The binder covers a mixed surface of helices, a strand and loops on a resolvase/invertase-type recombinase catalytic domain-containing protein from Pseudonocardiaceae. The patch is rich in acidic side chains, with aromatic, aliphatic and a few basic residues among them.

Target sequence: MSNLKPLAYGYLRLSPEIDDGTVRVIELKVKQHAEALGYEFATYFYEDGSGCFSAWNELLTEVQRADAHHVIVPSLDHLTSHPILRLSLLQRAQEAKVEVHELSDE

Starting nanobody (VHH): EVQLVESGGGLVQPGGSLRLSCVGSGRTSSIRIMGWYRQAPGQEPEFLARIADNGTTRYADSVKGRFTISRDLAKSTVYLQMDYLKPEDTAVYYCNAFVFGRGGRAWGQGTQVTVSS

Folding the sequences together gives this model.
């Protein structure tokens, strides 16, 4: 039996118009979802604007450094709303042995 | 790391005005949103206003029309102009920044605003 729970990270893409109360609700839901899946929640990575993936790339580096395998997003739109790019990014995460979980996953 | 320092608080009479300033330092290129909160004793913190890099602003309903958020072009400094101050505006005012990447919220130490005769 492991002495530690597997780590999970959060990834959020924030628009400049989202209010802090909404962000706090989303952050809580992401953390609670990770804990419900049996993970220890590490921290959040925040992406700014559309078409940018610098925080996603930082996150994948951190997940590999920490020997972790789990990322929680509110929805896959936070990664991207572009369906072909989404598949490519998810395949890249799978190749890095990272499972991406949405809040609506059942 | 990001550090925020507020200034401009003080004692003012009802109906008066104050201008708060907040200067950021450190890893300021990761700051994309800055804003203001306040907290009166025994109360939960209250959001007041925020401004993003693109100039988009948002205000709490309780301060619309009286408070104005603005920023320096370099975006490491944010201001809160407070007009028509009332005794219920008495609180400690906190500057806040949202740091992107491996980030989160950064807070200043706070500056006291007291509205009293």
């Amino acid at each position: 039996m492991s002495n530690l729970k597997p780590l999970a990270y959060g990834y959020l893409r924030l628009s400049p118009e989202i209010d802090d109360g909404t962000v706090r609700v989303i952050e809580l839901k992401v953390k609670q979802h990770a804990e419900a899946l049996g993970y220890e929640f590490a921290t959040y990575f925040y992406e700014d604007g559309s078409g940018c993936f610098s925080a996603w790339n930082e996150l994948l580096t951190e997940v590999q450094r920490a020997d972790a395998h789990h990322v929680i997003v509110p929805s896959l739109d936070h990664l991207t709303s572009h369906p072909i790019l989404r598949l490519s990014l998810l395949q890249r995460a799978q190749e890095a042995k990272v499972e991406v979980h949405e809040l609506s996953d059942e | 790391e990001v550090q925020l320092v507020e200034s401009g608080g003080g004692l003012v009479q009802p109906g008066g005005s104050l201008r708060l300033s907040c200067v950021g330092s450190g890893r300021t290129s990761s700051i994309r949103i800055m804003g203001w909160y306040r907290q009166a004793p025994g109360q939960e913190p209250e959001f007041l206003a925020r401004i993003a890099d693109n100039g988009t602003t948002r205000y709490a309903d309780s301060v619309k029309g009286r408070f104005t958020i603005s920023r320096d072009l370099a975006k490491s400094t944010v201001y809160l102009q407070m007009d028509y101050l009332k005794p219920e505006d008495t609180a400690v005012y906190y500057c806040n920044a949202f740091v992107f990447g491996r980030g989160g919220r950064a807070w200043g130490q706070g500056t006291q605003v007291t509205v009293s005769s």

All structures and outcomes here come from computed predictions, not from measurements. Numbering is sequential along each chain.

The target's strand carries Y44 through E47, with L14 and D48 in loops and D20, V23, R24, E27 and E62 in helices. In the starting binder's CDR3, F98 and F100 lie against target L14 and Y46, G101 forms a backbone hydrogen bond with Y46, R102 pairs with E62, and R105 pairs with D20 and E27.

## Trial 1: F98L+F100L

Relative to the starting design, F98L+F100L is predicted to bind worse. Both CDR3 rings rest on target L14 and Y46, with F98 also reaching V23 and F100 reaching E47 and D48. Leucine offers less surface, which may matter, but the variant has no reliable placement to confirm this.

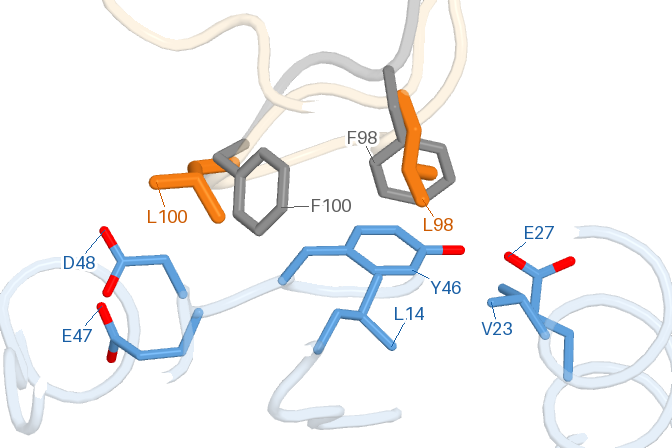
F98L+F100L near target L14, V23, Y46 and D48, with old side chains gray, new ones orange and target residues blue. Each close-up shows one of several predicted models, with close polar atoms joined by dashes; the text goes by what most predictions agree on, which may be fewer bonds.

## Trial 2: I33Y

If the binder takes on I33Y, its predicted engagement with the target stays about the same. In CDR1, I33 has no consistent partner, whereas tyrosine hydrogen-bonds to target D20. Binder R32 meanwhile gives up its salt bridge with target D48 for contacts with L14 and S15, so gain and loss may cancel. The swap is not kept.

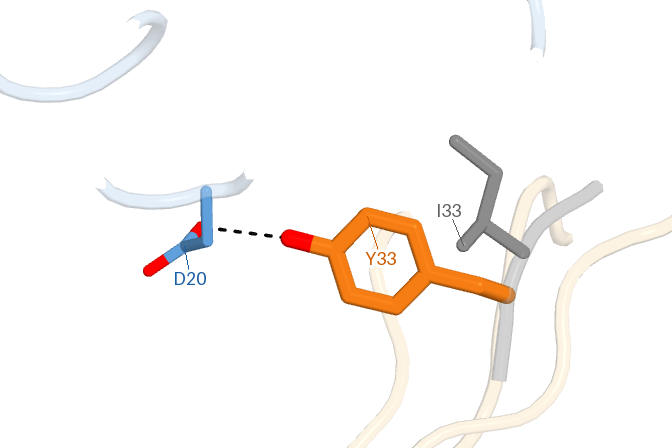
I33Y beside target D20.

## Trial 3: R105Y

The computed effect of R105Y on binding is strongly detrimental. In CDR3, R105 forms salt bridges with target D20 and E27, despite the like charge of R24 nearby. The variant finds no dependable pose, plausibly because neutral tyrosine cannot replace that charge pairing.

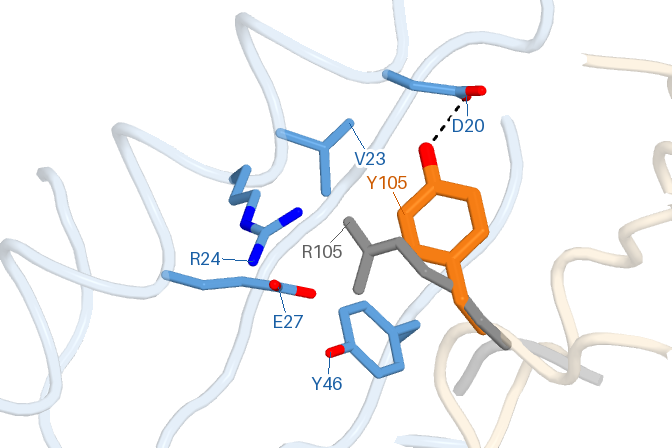
R105Y with target D20, V23, R24, E27 and Y46.

## Trial 4: G103M

G103M appears to impair predicted binding severely. This CDR3 glycine only grazes target Y44 and Y46, so its contacts do not explain the loss, and the variant's placement is uncertain. The loop may need glycine's small size or backbone freedom.

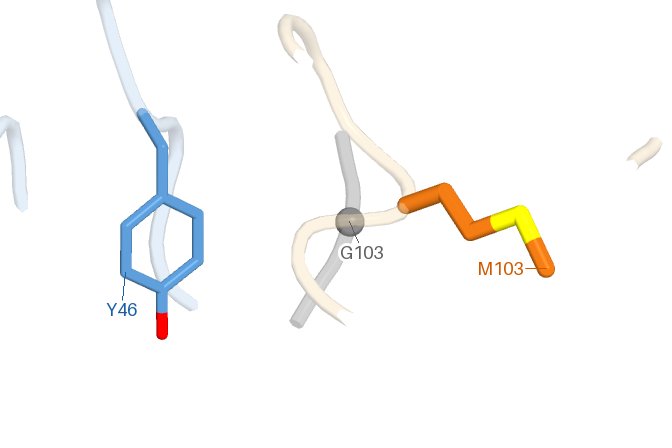
G103M beside target Y46.

## Trial 5: G104I

With G104I present, the binder's hold is expected to loosen greatly. G104 makes only slight contact with target Y46, and no clear bound arrangement emerges with isoleucine. A β-branched side chain could crowd the interface or distort CDR3.

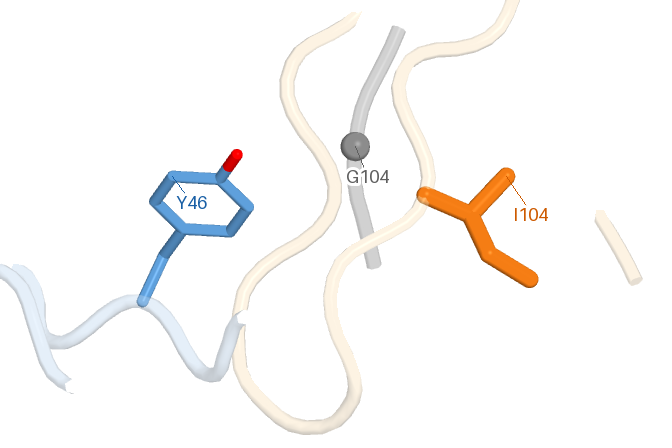
G104I beside target Y46.

## Trial 6: D53S+F98L+F100L

Relative to the running best, still the starting design, D53S+F98L+F100L is predicted to bind worse. CDR2 position 53 has no steady partner before or after. With the leucines, position 98 loses target V23 and position 100 loses L14, suggesting that shrinking both rings thins the hydrophobic packing in this design.

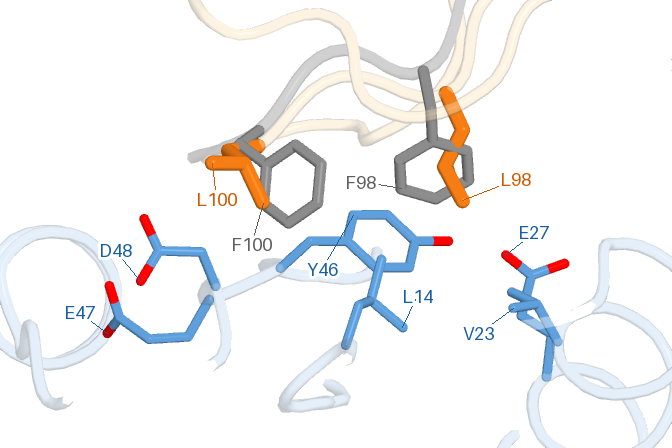
F98L+F100L with target L14, V23, Y46, E47 and D48.

## Trial 7: F100Y+G101F+R105L

If the binder takes on F100Y+G101F+R105L, its modelled engagement is badly impaired. The swaps add a hydroxyl near target E47 and D48, put a ring on the glycine that bonds to Y46, and remove the charge facing D20 and E27. Placement is unreliable, and the effects cannot be separated.

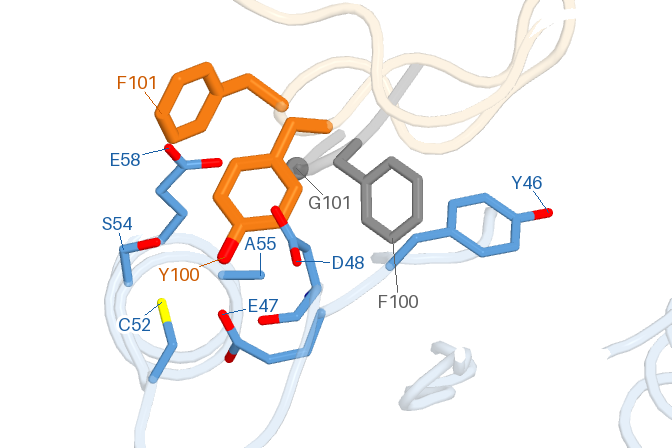
F100Y+G101F laid onto the earlier design's pose, near target Y46, E47, D48 and E58.

## Trial 8: R50E+R58H+R102L

The predicted effect of R50E+R58H+R102L on binding is highly unfavorable. In CDR2, R50 hydrogen-bonds to the backbone of target P16 and I18, and R58 pairs with D19, while CDR3's R102 pairs with E62. Stripping positive charge opposite an acidic surface may explain why no convincing complex emerges.

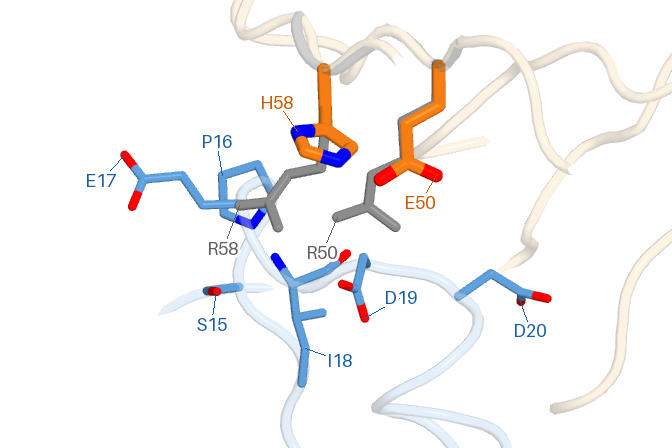
R50E+R58H laid onto the earlier design's pose, near target S15 through D20.

## Trial 9: T56Q+F100N+R105V

T56Q+F100N+R105V appears to weaken computed binding sharply. T56 in CDR2 merely brushes target E17, but F100N puts a polar amide where a ring covered L14 and Y46, and R105V removes the partner of D20 and E27. Either loss could contribute, though the new contacts are unresolved.

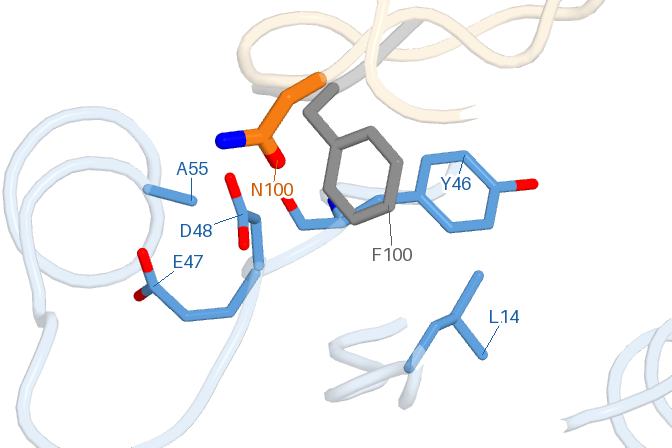
F100N laid onto the earlier design's pose, near target L14, Y46, E47 and D48.

## Trial 10: V99A+F100L+R102K

Provided V99A+F100L+R102K is present, the binder's hold is predicted to tighten. Position 99 still grazes target Y46, and L100 keeps E47 and D48 while losing L14 and Y46. K102 retains the contact with target F45 and the salt bridge to E62, adds packing against T43 and E62, and no longer sits close to positive R65.

Elsewhere, binder G103 gains a backbone hydrogen bond with target Y44, R27 pairs with E58, and R105 reaches V23. Binder Y37 loses its bond to target D20, R58 its salt bridge to D19, and R32 its packing on D48. CDR3 may now fit the strand better, though no single swap can be credited. This variant becomes the running best.

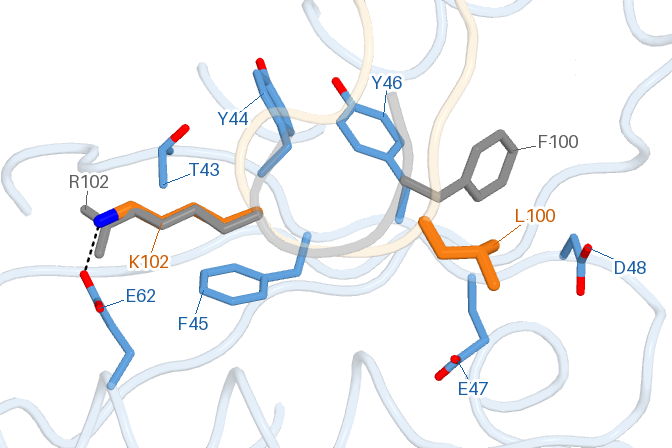
F100L+R102K with target T43 through D48 and E62.

## Trial 11: K102R+R105K

Relative to the new running best, K102R+R105K is expected to bind worse. R102 keeps the salt bridge with target E62 but again approaches R65. K105 still lies against target V23 and Y46, yet loses the salt bridges to D20 and E27 despite keeping its charge.

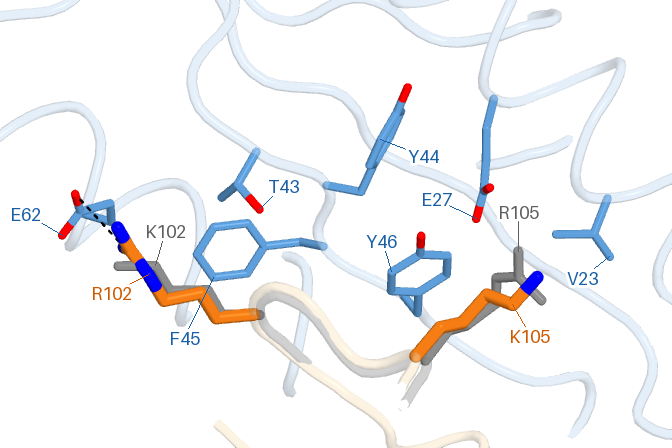
K102R+R105K with target V23, E27, F45, Y46 and E62.

## Trial 12: K102R

If the binder takes on K102R alone, its predicted engagement is essentially preserved. Like lysine, arginine rests on target T43 and F45 and pairs with E62, and the nearness of R65 seems to cost little. K102 stays. This points to R105K as the harmful swap in trial 11, perhaps because lysine lacks the reach and broad hydrogen-bonding head of arginine.

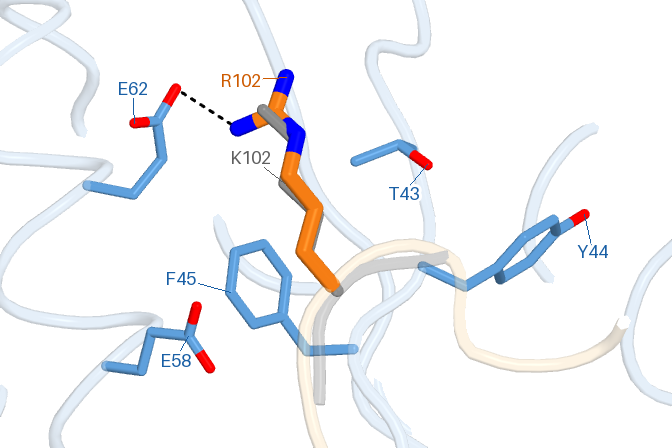
K102R with target T43, Y44, F45, E58 and E62.

## Trial 13: T28I+F98L

The modelled effect of T28I+F98L on binding is favorable. CDR1 position 28 has no stable target contact in either form. L98 keeps target L14 and Y46 and trades D48 for V23. Binder Y37, in the framework, regains its hydrogen bond to target D20 and meets R24, while binder I33 shifts from P16 to I18. Binder R27 loses its salt bridge to target E58, and K102 its packing on E62.

The smaller residue at 98 may let the binder settle against the helix, although its effect is not isolated from T28I. Both swaps are carried forward, so the running best now contains the leucine pair that fared worse in the starting design.

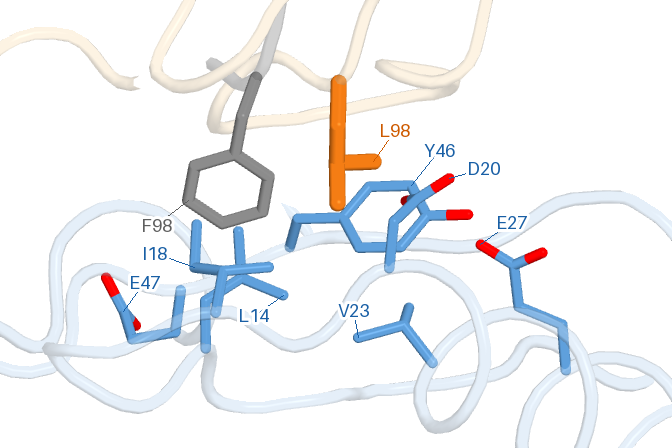
F98L with target L14, I18, D20, V23 and Y46.

## Trial 14: N96V+G103D+R105K

N96V+G103D+R105K appears to damage predicted binding heavily. N96 has only marginal contact with target D20. G103D adds an acid where the backbone bonds to target Y44, and R105K repeats a swap that earlier cost the salt bridges to D20 and E27. Both are plausible causes, but the variant cannot be placed reliably.

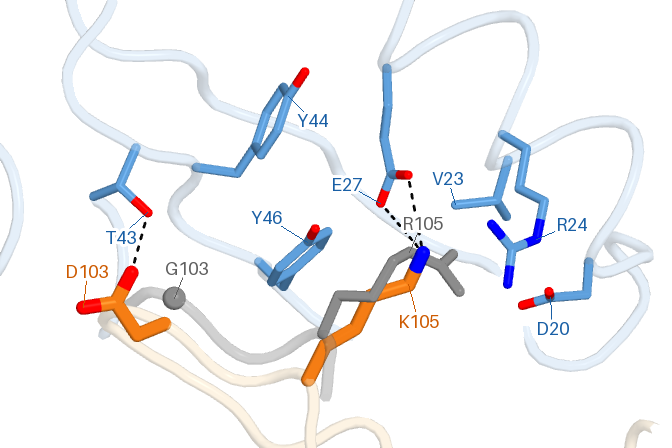
G103D+R105K with target D20, R24, E27, Y44 and Y46.

## Trial 15: R58L+G101R+G104L

With R58L+G101R+G104L present, the binder's hold is expected to loosen markedly. R58L removes the charge paired with target D19, and the other swaps put bulky side chains on glycines lying along the strand at Y44 and Y46. Crowding there is possible, but without a trustworthy pose it remains an inference.

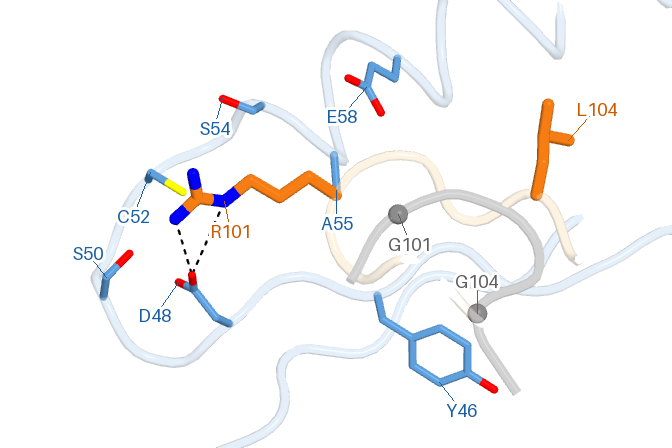
G101R+G104L with target Y46, D48, A55 and E58.

## Trial 16: I33Y

Relative to the running best, I33Y is predicted to bind better. Isoleucine touches target I18, whereas tyrosine both hydrogen-bonds to D20 and packs against it. Binder R58 loses the salt bridge to target D19 that it shows in the running best. Unlike in trial 2, binder R32 keeps its pairing with target D48, which together with the added packing may explain why the same swap now helps. Y33 is carried forward.

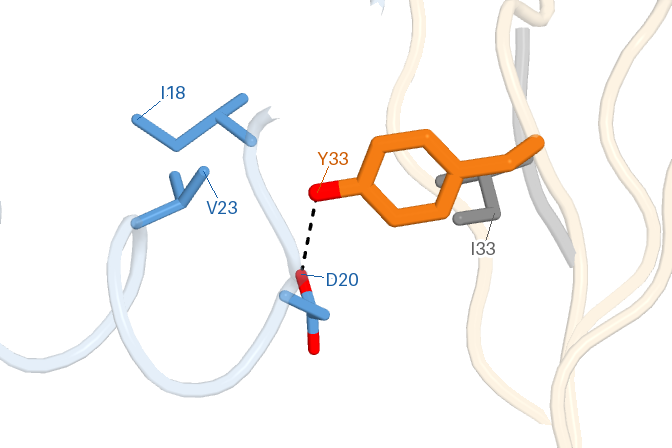
I33Y with target I18, D20 and V23.

## Trial 17: L98F+G101D+R105N

If the binder takes on L98F+G101D+R105N, its computed engagement is severely impaired. The swaps restore a ring beside target L14 and Y46, add an acid at the backbone bond to Y46, and leave a short neutral amide facing D20 and E27. No clear pose results, as in earlier variants that alter G101 or remove the charge at 105.

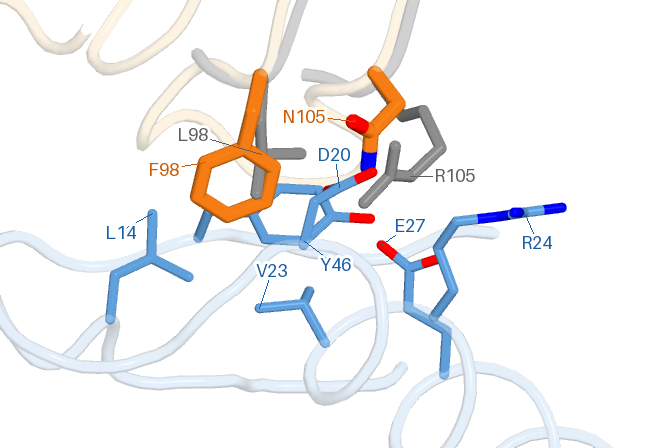
L98F+R105N laid onto the earlier design's pose, near target L14, D20, E27 and Y46.

## Trial 18: K102P

The predicted effect of K102P on binding is strongly detrimental. Proline still touches target F45 but loses T43 and the salt bridge to E62. Binder Y33 moves its hydrogen bond from target D20 to the I18 backbone and L100 loses E47, although R58 regains D19. Lost charge and a stiffer loop backbone may both contribute, and the swap is not kept.

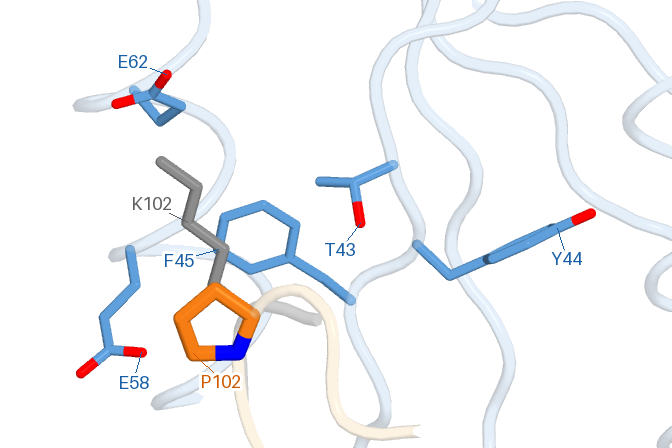
K102P with target T43, Y44, F45, E58 and E62.

## The final design

The overall best is the design from trial 16, which carries T28I+I33Y+F98L+V99A+F100L+R102K. It is predicted to bind far better than the starting design, and its interface is modelled with confidence.

Final sequence: EVQLVESGGGLVQPGGSLRLSCVGSGRISSIRYMGWYRQAPGQEPEFLARIADNGTTRYADSVKGRFTISRDLAKSTVYLQMDYLKPEDTAVYYCNALALGKGGRAWGQGTQVTVSS

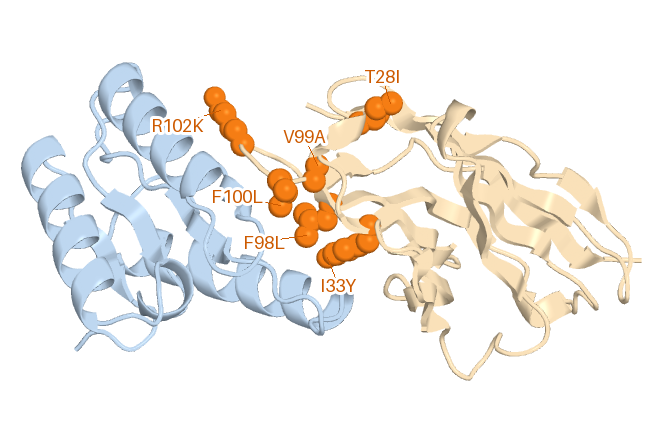
The whole final complex, with the target pale blue, the binder pale orange and side chains that differ from the start as orange spheres.

## What the target wants from a binder

The predictions favor a CDR3 that lies along the target's strand and presents positive charges to the acidic helices. Binder G101 and G103 bond to the backbone of target Y46 and Y44. Position 105 favors arginine for target D20 and E27, with even lysine apparently falling short, whereas position 102 accepts lysine or arginine for E62.

Positions 98 and 100 favor hydrophobic side chains, the first against target L14 and Y46 and the second along E47 and D48. Binder Y33 and Y37 supply hydrogen bonds to target D20, and binder R27 and R32 pair with target E58 and D48. The value of the leucines and of Y33 depends on the surrounding sequence, so such swaps merit retesting once the interface shifts.

The predictions argue against replacing R105, placing proline at 102, or adding bulk at G103 or G104. Replacing G101 and stripping the CDR2 arginines also look unfavorable, although those swaps are tested only in combination with others.